# Tuning a nanobody against a Microbispora peptidase

The starting design is a 119-residue nanobody that sits on a loop-rich patch of a peptidase from Microbispora. All structures here are computer models, and the binding outcomes are predictions drawn from them, not measurements.

Target sequence: MVITAGHCVKLNGAFHANWVFVPGYDQGNRPNGTWPATTLLTTAQWNSGENMNYDVAAAVVAPQGGKSLTDVVGGQGVAFNQPRGRQTYAFGYPAGGPYDGSRLVYCSGRTFDDYLSSQDQGLSCGMTGGASGGPWFVNFSESTGGGMLNSVNSFKYNFASYWMFGPYFGPEAEAVYNTAQNAALT

Starting nanobody: EVQLVESGGGLVQPGGSLRLSCAASGRTFSKYSFGWFRQAPGQEREFVALIRYDGSRTDYSDSAKGRFTISRDNAKNTVYLQMNSLKPEDTGVYFCAAIRLRGKVNEYWGQGTQVTVSS

A model of the two together, with the target as the first chain:
Amino acid sequence: MVITAGHCVKLNGAFHANWVFVPGYDQGNRPNGTWPATTLLTTAQWNSGENMNYDVAAAVVAPQGGKSLTDVVGGQGVAFNQPRGRQTYAFGYPAGGPYDGSRLVYCSGRTFDDYLSSQDQGLSCGMTGGASGGPWFVNFSESTGGGMLNSVNSFKYNFASYWMFGPYFGPEAEAVYNTAQNAALT
Amino acid sequence: EVQLVESGGGLVQPGGSLRLSCAASGRTFSKYSFGWFRQAPGQEREFVALIRYDGSRTDYSDSAKGRFTISRDNAKNTVYLQMNSLKPEDTGVYFCAAIRLRGKVNEYWGQGTQVTVSS
Repeated sequence: MVITAGHCVKLNGAFHANWVFVPGYDQGNRPNGTWPATTLLTTAQWNSGENMNYDVAAAVVAPQGGKSLTDVVGGQGVAFNQPRGRQTYAFGYPAGGPYDGSRLVYCSGRTFDDYLSSQDQGLSCGMTGGASGGPWFVNFSESTGGGMLNSVNSFKYNFASYWMFGPYFGPEAEAVYNTAQNAALT
Repeated sequence: EVQLVESGGGLVQPGGSLRLSCAASGRTFSKYSFGWFRQAPGQEREFVALIRYDGSRTDYSDSAKGRFTISRDNAKNTVYLQMNSLKPEDTGVYFCAAIRLRGKVNEYWGQGTQVTVSS
């Protein structure tokens, strides 16, 4: 499965059609091919009201050539119900200036609570539009590239371009993950 | 959507006080967080104060702390900025902003009210 933001699979009451994942994308290169989703899942709260506290989704992808996506590119662990305020790495392909959407970019730092309008976590991060759904890792190792997925890029306040916000991975996100994992086994 | 109208600006002497008001037109006032921002000529708009939608938290810029107080009155659909001990550096246009998260970040801005601090 691929974990992303809820708004990346459903927005304005409509699920997106023809959703695909392109692992290892770099400047137009697709070294691991293109993986269409067979199932798109989001939290009940995003599905019913597009609640920004629960902007989380999963895309189930079918095997290709008898291999799963994980068999081809590996996977990362996922962490739910964790303490807030942890050292975090966030990744994405921002496309708004100064970026052009073609390169992987990251931010890192300790997260903080959104005190203004959501229950999400904030991160010092200047990534722009196009980074949505990019992963947040705790326990990230720069030497191995391994970590535990703990959030995704969700939104920025227009007045604070230097902050990125991501949903807290609580029981609601865990329910999406479990449903998507069971769908992938069938 | 929400419309915002600021008032209470004017000319005041250094050390004086002003109370700014932000009247919100809308049936969902209690769902919005609010902020005050200011802009001097030739400068970028800067943060002054914020109040959370449920009133549970306020925050202030370093220049506003200890002198300015943000408050909200849900019964009157109005946000206030009490400004005390005013300095010439506080001169500018003061804007109210309403912020709500629903599907996306929804930010609405007033047209501003002029504050001038001079002798």

Numbering is sequential along each chain, not by an antibody scheme. The binder's Ser33, in CDR1, joins CDR2 in holding the target loop from Tyr115 to Ser117. In CDR3, Ile99, Leu101 and Val105 cover a hydrophobic surface formed by target Met52, Phe155, Tyr157 and Phe159. Each trial mutates the working design, meaning the best one so far.

## Trial 1: isoleucine 99 to phenylalanine

What does this mutation do to the interaction with the target?

Prediction: Nothing notable; the interaction holds. Both side chains lie against target Tyr157 and Phe159. Elsewhere, binder Phe47 gains contact with target Tyr115, while binder Ser33 loses part of its hold on that loop. The working design keeps Ile99.

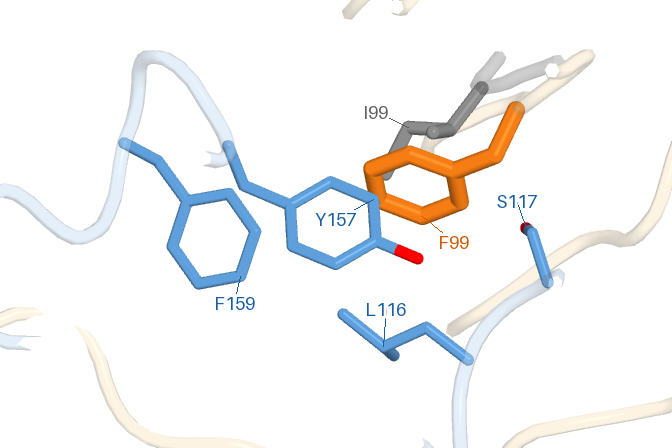
Isoleucine 99 to phenylalanine, with the old side chain gray, the new one orange, and target residues including Tyr157 and Phe159 blue. These views use one predicted model apiece and draw its polar contacts as dashes; the text follows the consensus of the predictions, so the two can differ.

## Trial 2: leucine 101 to lysine

True or false: lysine here would boost affinity?

Prediction: False; expected affinity drops sharply. Leu101 nestles among target Met52, Ser117, Ser118, Phe155 and Tyr157, whereas the variant cannot be placed reliably. Burying a charge in these largely nonpolar surroundings is probably costly. Leucine stays.

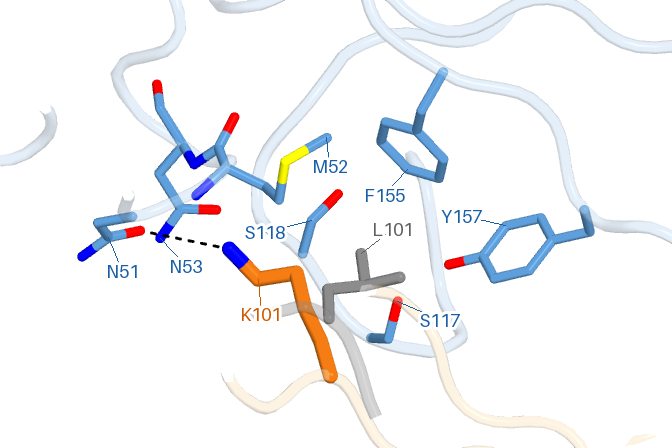
Leucine 101 to lysine, with target Met52, Phe155 and Tyr157.

## Trial 3: tyrosine 53 to proline, leucine 101 to isoleucine

Is this variant a stronger or weaker binder than the working design?

Prediction: Weaker. Tyr53 and Leu101 both touch target Ser117, but their replacements' contacts are uncertain. Proline may distort CDR2, or isoleucine's branching may fit poorly. Neither is kept.

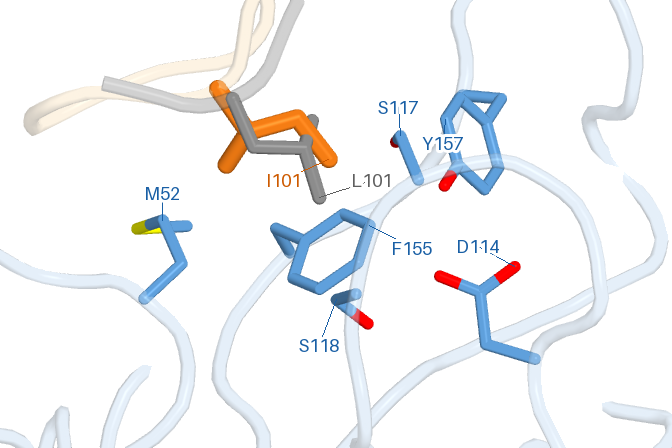
Leucine 101 to isoleucine, with target Met52, Ser117 and Phe155.

## Trial 4: glutamate 107 to leucine

How would this mutation change the interaction?

Prediction: It would weaken it. Glu107 rests against target Asn158 and hydrogen-bonds to its backbone. Leucine's side chain cannot make that bond, which may explain why the variant lacks a clear binding position. Glutamate stays.

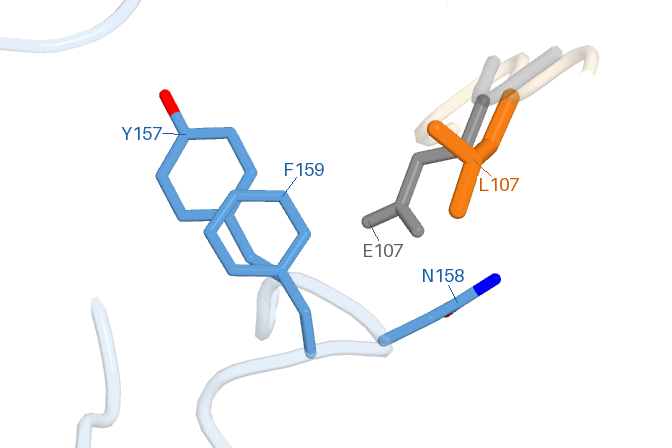
Glutamate 107 to leucine, with target Tyr157, Asn158 and Phe159.

## Trial 5: arginine 52 to tyrosine, glycine 103 to tryptophan

What do these mutations do to the interaction?

Prediction: They loosen it greatly. Arg52 touches target Tyr115, and Gly103 shares a backbone hydrogen bond with target Glu50. No dependable arrangement emerges for the variant. Tryptophan might crowd that close backbone approach, but either mutation could be responsible, and both are dropped.

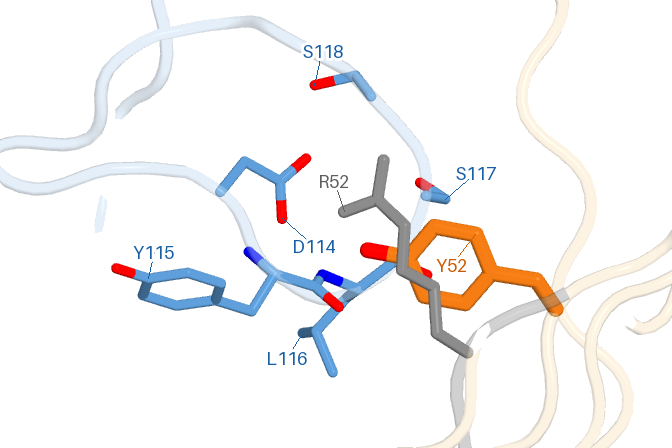
Arginine 52 to tyrosine, with target Asp114 through Ser118.

## Trial 6: aspartate 59 to tyrosine

True or false: tyrosine here would raise affinity?

Prediction: True, modelled affinity goes up. Asp59 touches and hydrogen-bonds to target Tyr115; Tyr59 keeps the contact without the bond. A broad aromatic surface apparently suits the target's ring better than a small charged group does. Tyr59 joins the working design.

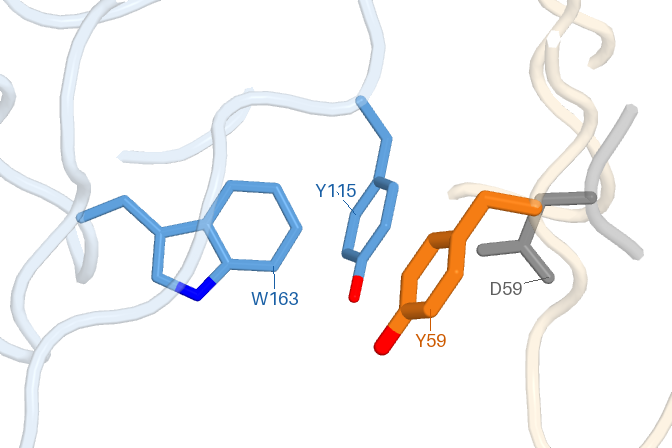
Aspartate 59 to tyrosine, with target Tyr115 and Trp163.

## Trial 7: arginine 52 to tyrosine, isoleucine 99 to tryptophan

Does this pair make a stronger or weaker binder?

Prediction: Weaker. In the working design, Arg52 now hydrogen-bonds to the target backbone at Asp114 and Ser118; Tyr52 bonds at Ser117 instead. Trp99 keeps isoleucine's partners, while binder Ser33 and Tyr53 lose contacts with target Ser117. A disturbed grip on this loop is a plausible cause. Neither mutation is kept.

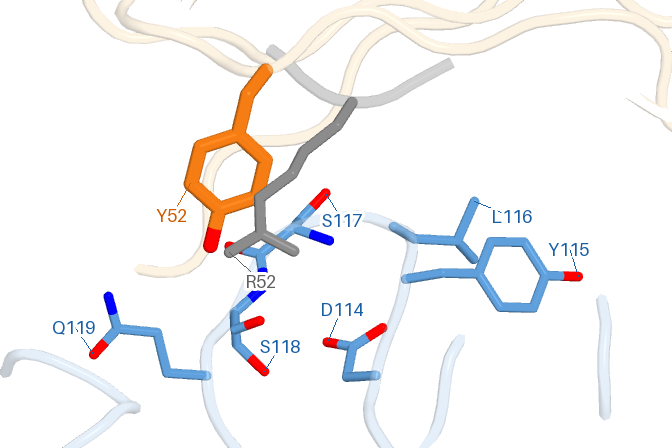
Arginine 52 to tyrosine, with target Asp114 through Gln119.

## Trial 8: leucine 101 to phenylalanine, glutamate 107 to aspartate

How would these mutations change the interaction?

Prediction: They would weaken it severely. The variant's placement is uncertain. Phenylalanine may be too bulky for leucine's niche by target Met52 and Phe155, and aspartate may be too short for glutamate's bonds to the backbone of target Asn158 and Phe159. Both are discarded.

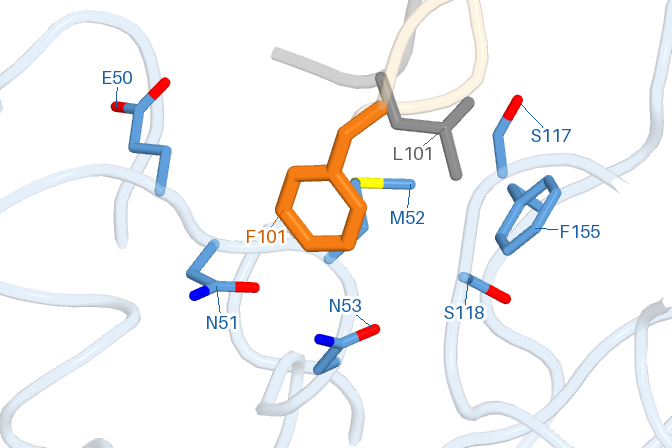
Leucine 101 to phenylalanine, with the variant laid onto the earlier design's pose, beside target Met52 and Phe155.

## Trial 9: arginine 102 to lysine

What does this swap do to the interaction?

Prediction: Little; binding holds. Arg102 only grazes target Glu50, and lysine merely brushes target Gly49, Glu50 and Met52. Keeping the charge at so marginal a contact probably disturbs little. Arginine remains.

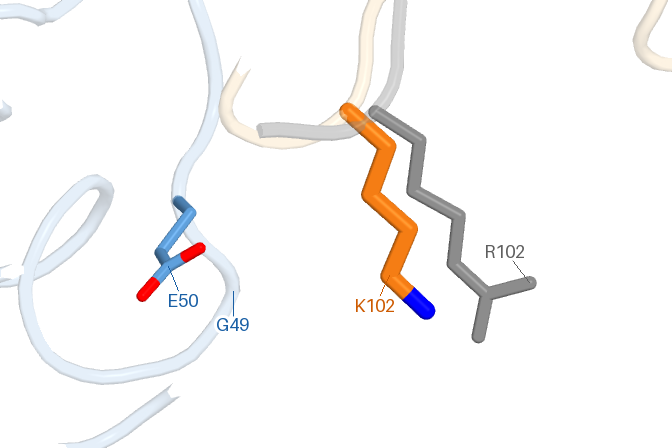
Arginine 102 to lysine, with target Gly49 and Glu50.

## Trial 10: serine 33 to tyrosine

True or false: this mutation would boost affinity?

Prediction: False; computed affinity falls steeply. Ser33 sits against target Leu116, hydrogen-bonding to its backbone and to target Ser117. The variant finds no convincing fit, probably because the space is too tight for a ring. Serine stays.

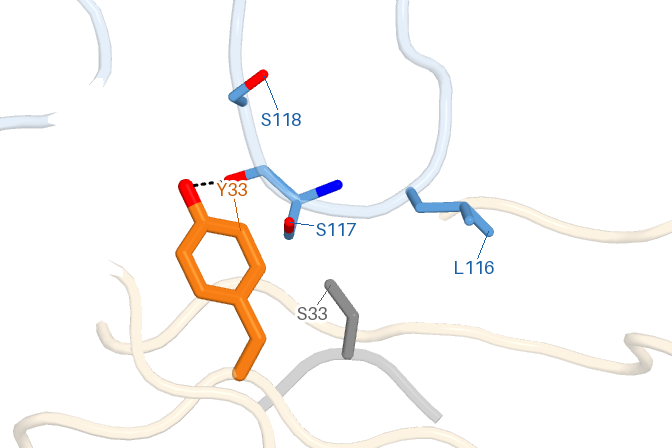
Serine 33 to tyrosine, with target Leu116, Ser117 and Ser118.

## Trial 11: tyrosine 53 to histidine, leucine 101 to tyrosine

Is this variant stronger or weaker than the working design?

Prediction: Far weaker. Tyr53 touches target Ser117 and Leu101 fills the neighbouring niche; the new contacts cannot be assigned with confidence. Earlier trials cast suspicion on replacing Leu101, though histidine may contribute. Neither is kept.

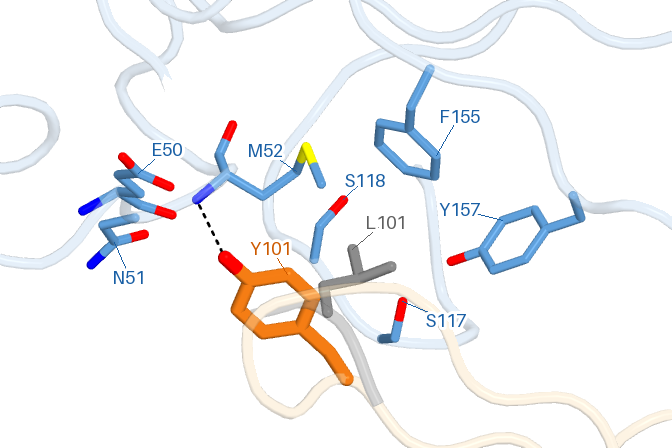
Leucine 101 to tyrosine, with target Met52, Phe155 and Tyr157.

## Trial 12: isoleucine 99 to phenylalanine, arginine 100 to tyrosine

How would this pair change the interaction?

Prediction: It would strengthen it. Phe99 keeps contact with target Phe159 and trades Tyr157 for Leu116, while neither residue at binder position 100 steadily touches the target. Binder Phe47, Arg57 and Arg102 gain contacts with target Phe159, Asp113 and Gly49 respectively, though Glu107 loses its bond to target Asn158.

Phe99 alone was neutral in an earlier background, so Tyr100 may help by shaping CDR3, but this trial isolates neither. Both join the working design.

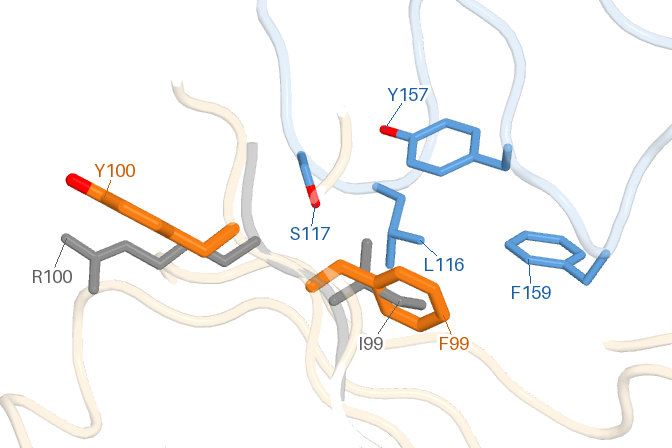
Isoleucine 99 to phenylalanine and arginine 100 to tyrosine, with target Leu116, Tyr157 and Phe159.

## Trial 13: arginine 102 to lysine

What does this swap do in the updated working design?

Prediction: Nothing notable; the interaction holds. Lysine gives up arginine's hydrogen bond to the backbone of target Gly49 and only skims the surface. Binder Arg57 also leaves target Asp113, suggesting that neither contact matters much. Arg102 is retained.

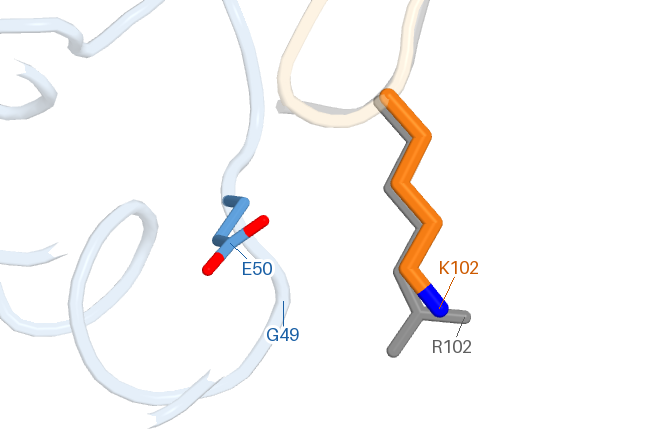
Arginine 102 to lysine, with target Gly49 and Glu50.

## Trial 14: arginine 52 to valine

True or false: valine here would improve affinity?

Prediction: False; expected affinity plunges. Arg52 hydrogen-bonds to the target backbone at Asp114, Leu116 and Ser118. Short, nonpolar valine cannot replace that network, a likely reason the variant has no trustworthy placement. Arginine stays.

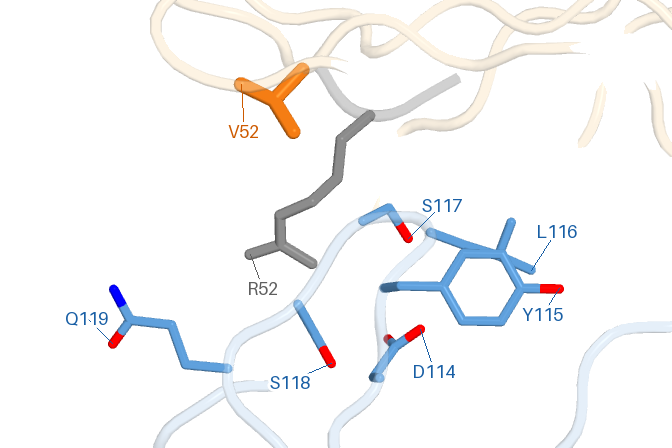
Arginine 52 to valine, with target Asp114, Leu116 and Ser118.

## Trial 15: tyrosine 59 to aspartate

Is the binder stronger or weaker with aspartate restored?

Prediction: Much weaker. Tyr59 now lies against target Tyr115 and Trp163, whereas aspartate reaches only Tyr115. Binder Ser33 also loses its hold on target Leu116 and Ser117, and new contacts elsewhere apparently fail to compensate. Tyrosine stays.

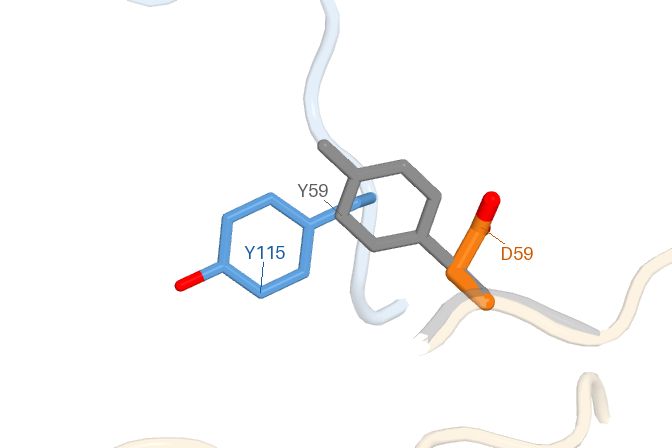
Tyrosine 59 to aspartate, with the old binder laid onto the new pose, beside target Tyr115.

## Trial 16: tyrosine 53 to glutamate

How would glutamate here change the interaction?

Prediction: It would strengthen it. Tyr53 touches target Ser117 and hydrogen-bonds to Gln119, yet Glu53 has no lasting partner, so its own contacts do not explain the gain. It may make room for binder Arg52, which now contacts target Ser117 and bonds to its backbone, although binder Ser33 loses some contacts. Glu53 joins the working design.

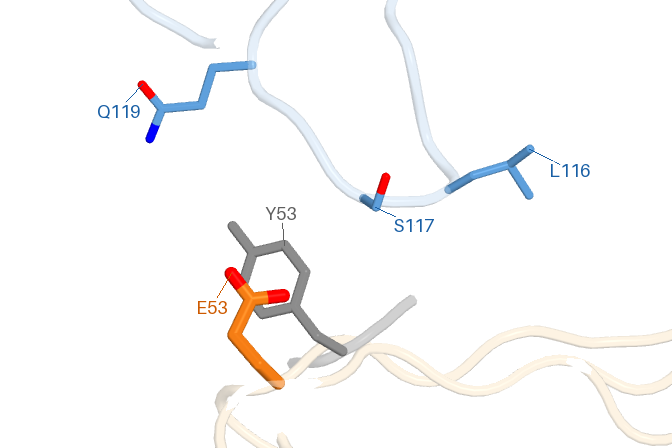
Tyrosine 53 to glutamate, with target Leu116, Ser117 and Gln119.

## Trial 17: tyrosine 59 to leucine, leucine 101 to arginine

What do these mutations do to the interaction?

Prediction: They loosen it drastically. The variant's position is unresolved. One mutation removes the ring beside target Tyr115, and the other puts a charge where leucine meets target Met52, Phe155 and Tyr157. Either could be costly, and both are dropped.

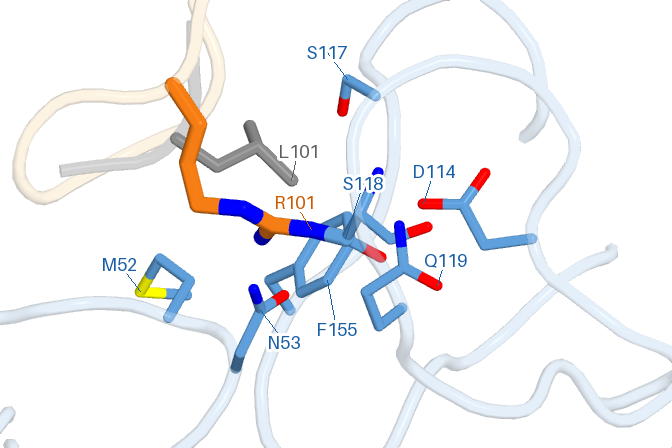
Leucine 101 to arginine, with target Met52, Ser117 and Phe155.

## Trial 18: tyrosine 59 to phenylalanine

True or false: phenylalanine here would boost affinity?

Prediction: False; modelled affinity stays level. Both rings rest on target Tyr115, suggesting that the ring matters and the hydroxyl is dispensable. The working design keeps Tyr59.

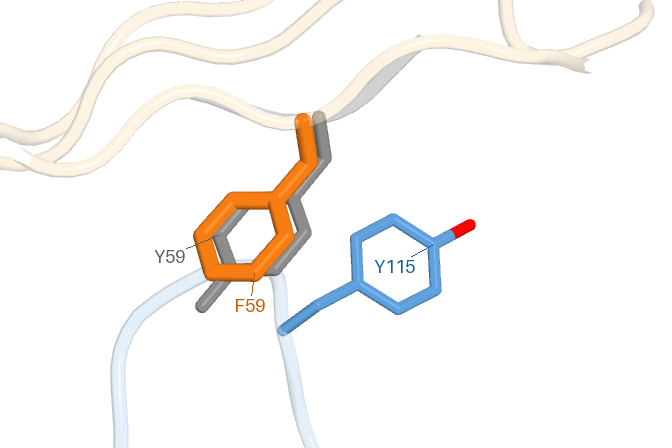
Tyrosine 59 to phenylalanine, with target Tyr115.

## The resulting design

The best design overall comes from trial 16 and carries tyrosine 53 to glutamate, aspartate 59 to tyrosine, isoleucine 99 to phenylalanine and arginine 100 to tyrosine. It is predicted to bind far better than the starting nanobody, with a confidently modelled interface.

Final sequence: EVQLVESGGGLVQPGGSLRLSCAASGRTFSKYSFGWFRQAPGQEREFVALIREDGSRTYYSDSAKGRFTISRDNAKNTVYLQMNSLKPEDTGVYFCAAFYLRGKVNEYWGQGTQVTVSS

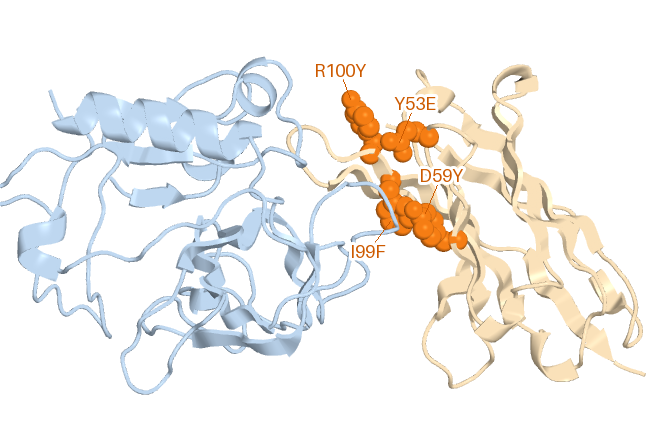
The whole final complex, with the target pale blue, the binder pale orange, and side chains that differ from the start as orange spheres.

## What does this target want from a binder?

Along the target loop from Asp114 to Ser118, the predictions favor a small polar serine at binder position 33, a long hydrogen-bond donor such as arginine at 52, and tyrosine or phenylalanine at 59 against target Tyr115. Glutamate is preferred to tyrosine at 53, perhaps for indirect reasons.

On the hydrophobic surface, they favor leucine at binder position 101, among target Met52, Phe155 and Tyr157. Every variant replacing it fares worse, although only lysine is tested alone. Binder Phe99, against target Phe159, is favored together with Tyr100, and glutamate at 107 supplies hydrogen bonds to the nearby target backbone. Position 102 accepts arginine or lysine.

The predictions argue against bulk at binder position 33, valine at 52, aspartate at 59, positive charge at 101 and leucine at 107. Rings at 101 and tryptophan in place of Gly103 also look unfavorable, though they appear only in paired mutations.